The target is a bacterial STAS domain-containing protein.

Target sequence: MKVYIFGNGNIKFSEFEVLYLKPLQELVFNKGVEFIVCDFRGVDTLIMEYLKSETPNVTVLHIGEQPRYIPDRYRTKVSQWKVIGSFEDDEARDRYAIENCTHFIAKDFNSSPKRKSGTQKNIELCLTLGKEQIE

Starting nanobody, numbered sequentially along the chain: QVQLVESGGGLVQAGGSLRLSCAASGITVSIFTMGWYRQAPGKERELVAGILVSDGSTYYADSVKGRFTISRDNAKNTVYLQMNSLKPEDTAVYYCAALTIGGGIKRYWGQGTQVTVSS

None of these binders has been made or tested, so every structure and binding effect is a prediction.

## Candidate 1: L52M, Y59F

Q: What happens when the nanobody's CDR2 takes L52M and Y59F?

A: Predicted affinity falls sharply. L52 lies against the target's K121, E124 and L125, whereas methionine shifts toward L125 and T128. F59 still meets the target's R95, L125 and L129, but lacks the hydroxyl that hydrogen-bonds to E99. The binder's T33 also loses its bond to the target's E124. Either substitution could be responsible.

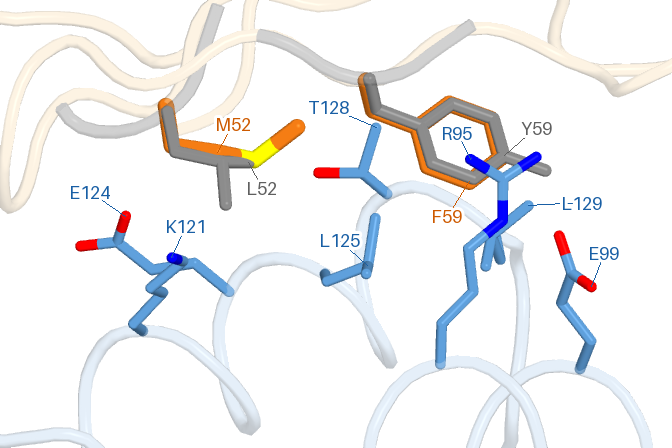
Y59F and L52M near the target's E99, K121, E124 and L125, with old side chains gray, new ones orange and target residues blue. Here and below, any dashes link polar atoms that lie close in one sampled model; the text follows the consensus of the predictions, so the two can differ.

## Candidate 2: T33H, S57Y, R107L

Q: How does the starting design take T33H in CDR1, S57Y in CDR2 and R107L in CDR3?

A: It comes out far behind in the prediction, with no reliable placement on the target. The original residues hydrogen-bond to the target's E124, K121 and L127 backbone, respectively. Bulkier rings or a nonpolar leucine may disrupt those bonds, but the effects cannot be separated.

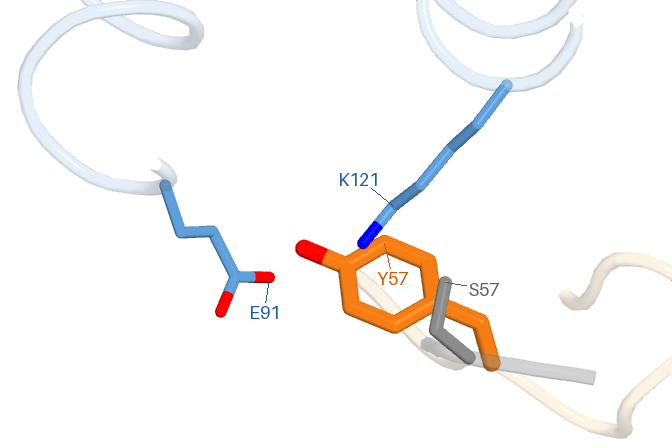
S57Y laid onto the earlier pose, with the target's E91 and K121.

## Candidate 3: L52W

Q: What does L52W do on its own?

A: It brings a steep fall in predicted affinity, and the binding position becomes uncertain. Leucine fits against the target helix carrying K121, E124 and L125, where tryptophan's double ring is probably too large.

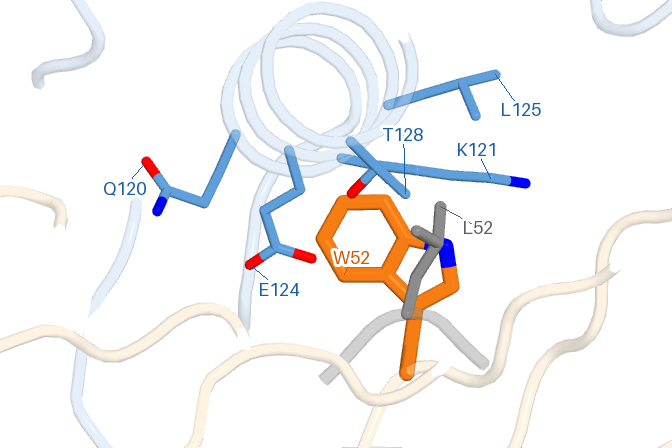
L52W laid onto the earlier pose, near the target's K121, E124 and L125.

## Candidate 4: S54N, I101Y

Q: What about S54N in CDR2 with I101Y in CDR3?

A: The pair lands far behind in the prediction, without a trustworthy pose. S54 sits against the target's K116 and K121 and hydrogen-bonds to E124, while I101 touches the target's E124 and L127. Both replacements are larger, so either might crowd the helix.

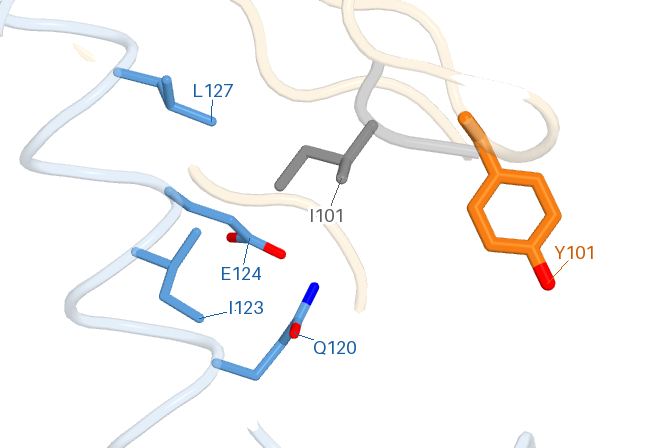
I101Y laid onto the earlier pose, with the target's Q120, I123, E124 and L127.

## Candidate 5: T33V, V53A, S54A

Q: How do T33V in CDR1 and V53A and S54A in CDR2 fare together?

A: Predicted affinity rises, making this the current lead. V33 trades threonine's hydrogen bond to the target's E124 for nonpolar contact with it. A54 also gives up a side-chain bond, yet both alanines keep their backbone bonds to that glutamate. A54 now touches the target's Q120, and the binder's I101 reaches the target's I123. A closer fit may outweigh the lost bonds, though no single substitution can take the credit.

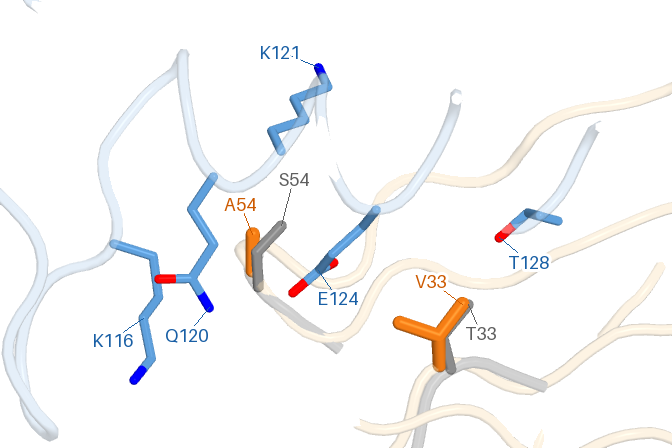
S54A and T33V, with the target's K116, Q120, K121, E124 and T128.

## Candidate 6: G102E

Q: What follows from G102E in CDR3 of the current lead?

A: The candidate comes out ahead in the prediction and takes over as the current lead. Glycine has no consistent contact, while glutamate just grazes the target's K116. Opposite charges plausibly help, although so light a contact leaves that explanation tentative.

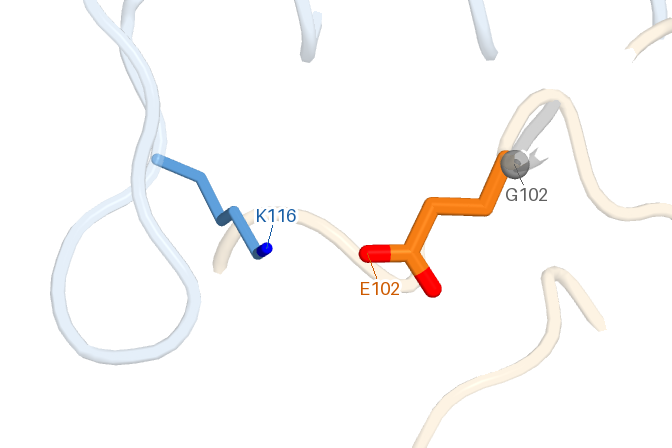
G102E and the target's K116.

## Candidate 7: Y59M

Q: What is the effect of Y59M in CDR2?

A: Predicted affinity drops steeply, and no dependable pose emerges. Tyrosine rests against the target's R95, E99, L125 and L129 and hydrogen-bonds to E99. Methionine offers neither a flat ring nor a hydroxyl. Together with candidate 1, this suggests the site favors having both.

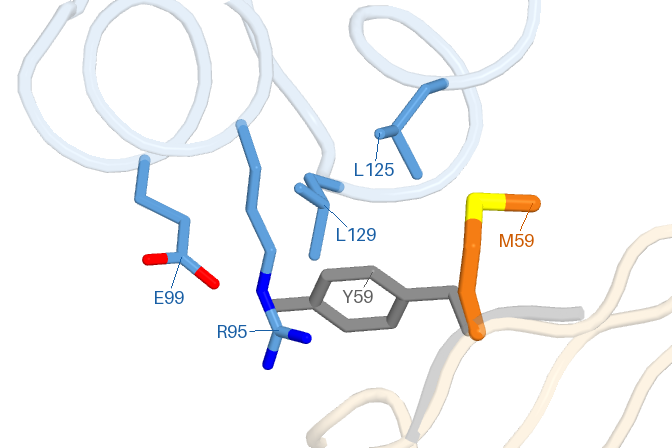
Y59M laid onto the earlier pose, with the target's R95, E99, L125 and L129.

## Candidate 8: A54W, Y59D

Q: How does CDR2 respond to A54W and Y59D?

A: The prediction puts this candidate far behind, in a different pose. W54 meets the target's L46 and E49 instead of K116, K121 and E124. D59 lies by the target's K12 and F13, bonding to the F13 backbone. The original site probably suits neither a bulky residue at binder position 54 nor an acid facing the target's E99.

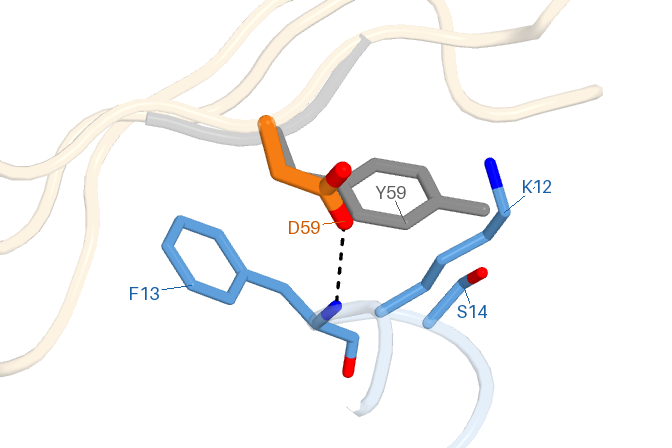
Y59D, with the old binder laid onto the new pose, near the target's K12, F13 and S14.

## Candidate 9: I31R, R107W

Q: What do I31R in CDR1 and R107W in CDR3 bring?

A: Predicted affinity rises, and both substitutions join the current lead. W107 replaces arginine's hydrogen bond to the target's L127 backbone with contact against that leucine, a natural partner for a broad hydrophobic ring. Position 31 makes no lasting target contact before or after. Tryptophan is thus the likelier cause, but it is not tried alone.

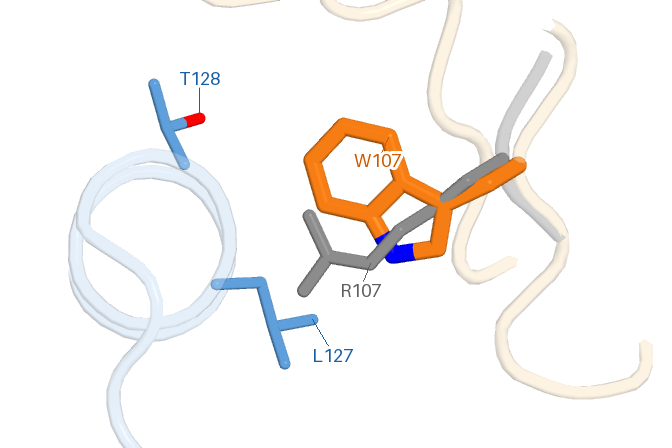
R107W with the target's L127 and T128.

## Candidate 10: R31M, L52K, L99F

Q: Where do R31M in CDR1, L52K in CDR2 and L99F in CDR3 leave the design?

A: They leave it far behind the current lead in the prediction, with its pose unresolved. R31 has no regular contact to lose. Lysine at 52 would put positive charge near the target's K121 and hydrophobic L125, while phenylalanine may be too bulky where the binder's L99 meets the target's L127.

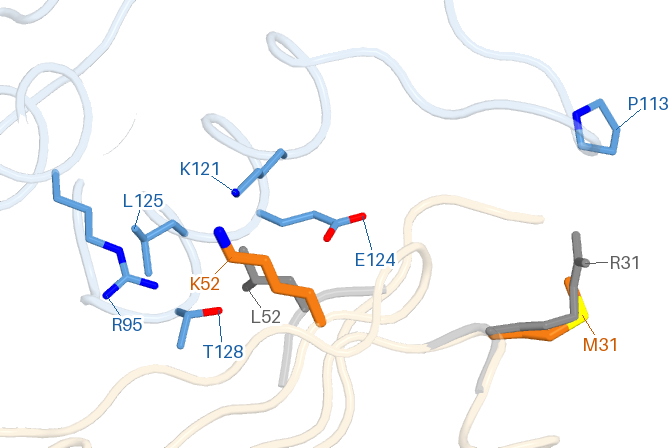
L52K and R31M laid onto the earlier pose, with target residues including P113, K121, E124 and L125.

## Candidate 11: L52Y, L99F

Q: And if L99F is paired with L52Y?

A: A large fall in predicted affinity follows, with no convincing placement. Aromatic rings replace the leucines that meet the target's K121, E124, L125 and L127. Crowding at 52 would echo candidate 3, so the role of L99F remains open.

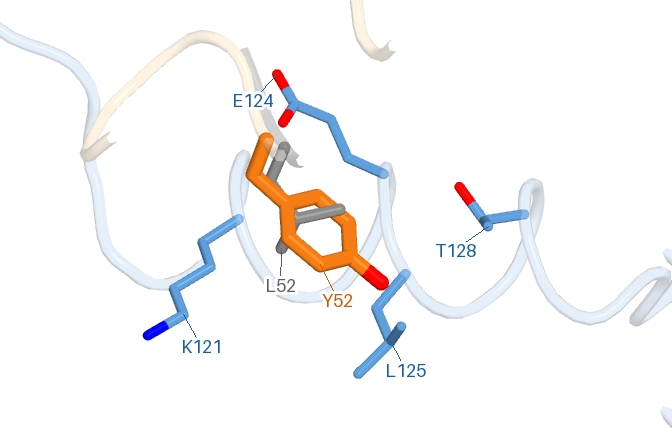
L52Y laid onto the earlier pose, with the target's K121, E124, L125 and T128.

## Candidate 12: A54S

Q: What happens when A54S restores the original serine in CDR2?

A: Predicted affinity holds about level, and the current lead keeps alanine. Serine preserves the contacts with the target's K116 and K121 and the backbone bond to E124, and regains its side-chain bond to that glutamate. The bond may only repay the cost of drawing the hydroxyl out of water.

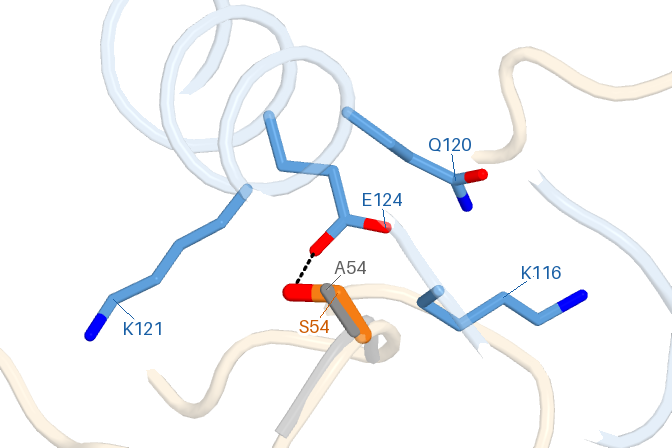
A54S with the target's K116, Q120, K121 and E124.

## Candidate 13: L52Q

Q: How does L52Q in CDR2 compare?

A: It comes out far behind in the prediction. Glutamine touches the target's K121 and hydrogen-bonds to its backbone, but loses leucine's contacts with E124 and L125. A polar bond seems a poor substitute for a well-fitted hydrophobic side chain here.

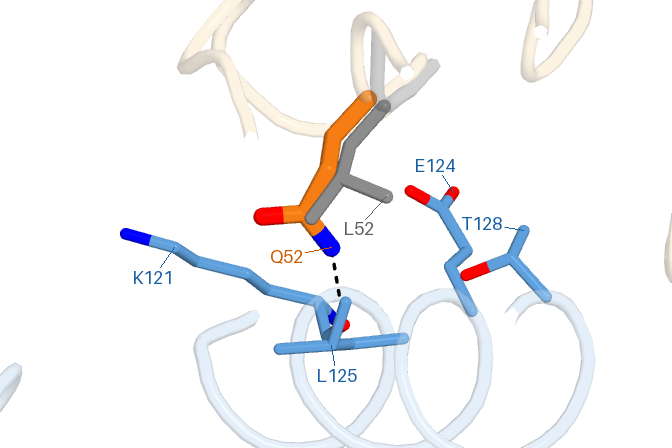
L52Q with the target's K121, E124, L125 and T128.

## Candidate 14: L99S

Q: What does L99S do in CDR3?

A: Predicted affinity falls. Leucine sits against the target's L127, which the short, polar serine scarcely reaches. The binder's I105 gains contact with the target's Q133, but Y59 fits less closely against the target's E99, and E102 loses the salt bridge it makes to the target's K116 in the current lead. Lost hydrophobic contact may loosen the wider interface.

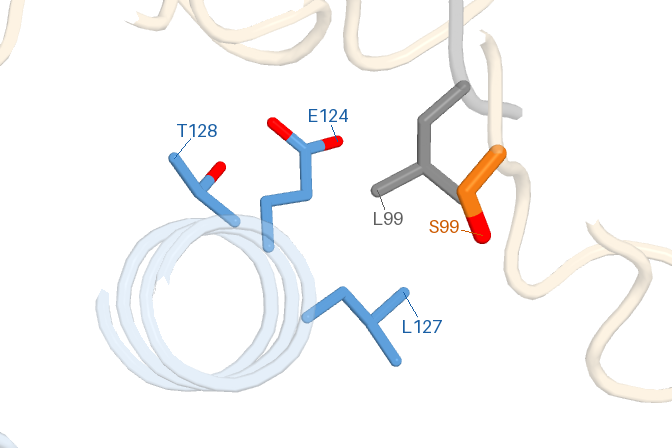
L99S with the target's E124, L127 and T128.

## Candidate 15: A54G

Q: What comes of A54G in CDR2?

A: The result is a sharp fall in predicted affinity and an uncertain pose. Glycine removes the methyl group lying against the target's K116 and K121. Its flexibility may also unsettle the backbone that bonds to the target's E124.

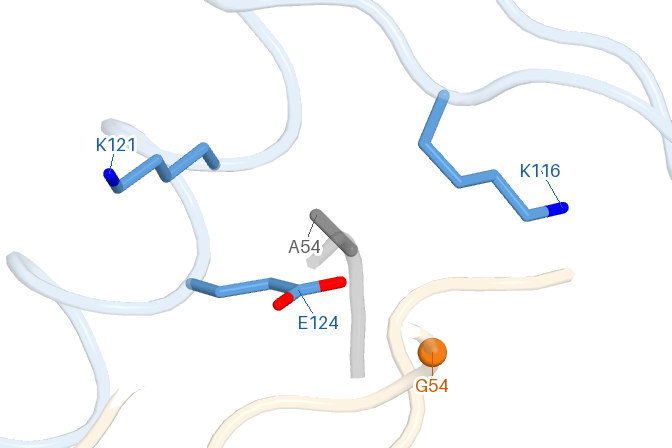
A54G laid onto the earlier pose, with the target's K116, K121 and E124.

## What the predictions favor

Candidate 9 is the best overall, carrying I31R, T33V, V53A, S54A, G102E and R107W. It comes out far ahead of the start in the prediction, with a confidently modelled interface.

Final sequence: QVQLVESGGGLVQAGGSLRLSCAASGITVSRFVMGWYRQAPGKERELVAGILAADGSTYYADSVKGRFTISRDNAKNTVYLQMNSLKPEDTAVYYCAALTIEGGIKWYWGQGTQVTVSS

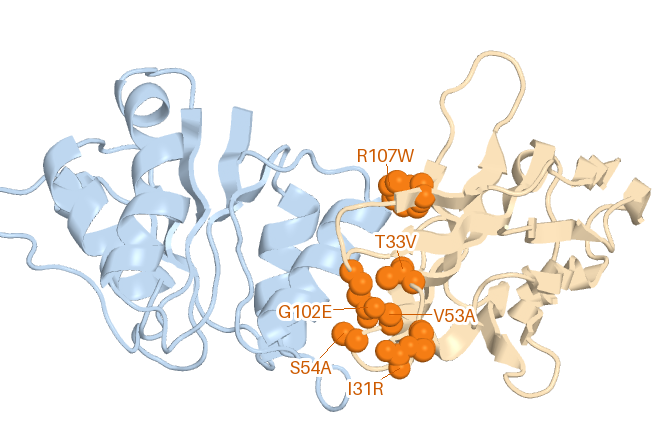
The final complex, with the target pale blue, the binder pale orange and side chains that differ from the start as orange spheres.

The predictions favor a CDR2 fitted closely to the target helix around K121, E124 and L125. Binder position 52 prefers leucine to every replacement tried. Position 54 suits alanine or serine, and the backbone at 53 and 54 hydrogen-bonds to the target's E124, with the binder's V33 alongside. Position 59 favors tyrosine, whose ring meets the target's R95, L125 and L129 while its hydroxyl reaches E99.

Around the target's L127, the predictions favor hydrophobic side chains, supplied by the binder's L99, I105 and W107. The binder's acidic D55 and E102 pair with the target's K121 and K116, respectively. Framework residues Y37 and L47 meet the target's T128, though neither is varied here.

The changes to avoid are bulky or polar residues at binder position 52, glycine and probably larger side chains at 54, loss of tyrosine at 59, and a small polar residue at 99. On this target, an added hydrogen bond appears to matter less than a close fit.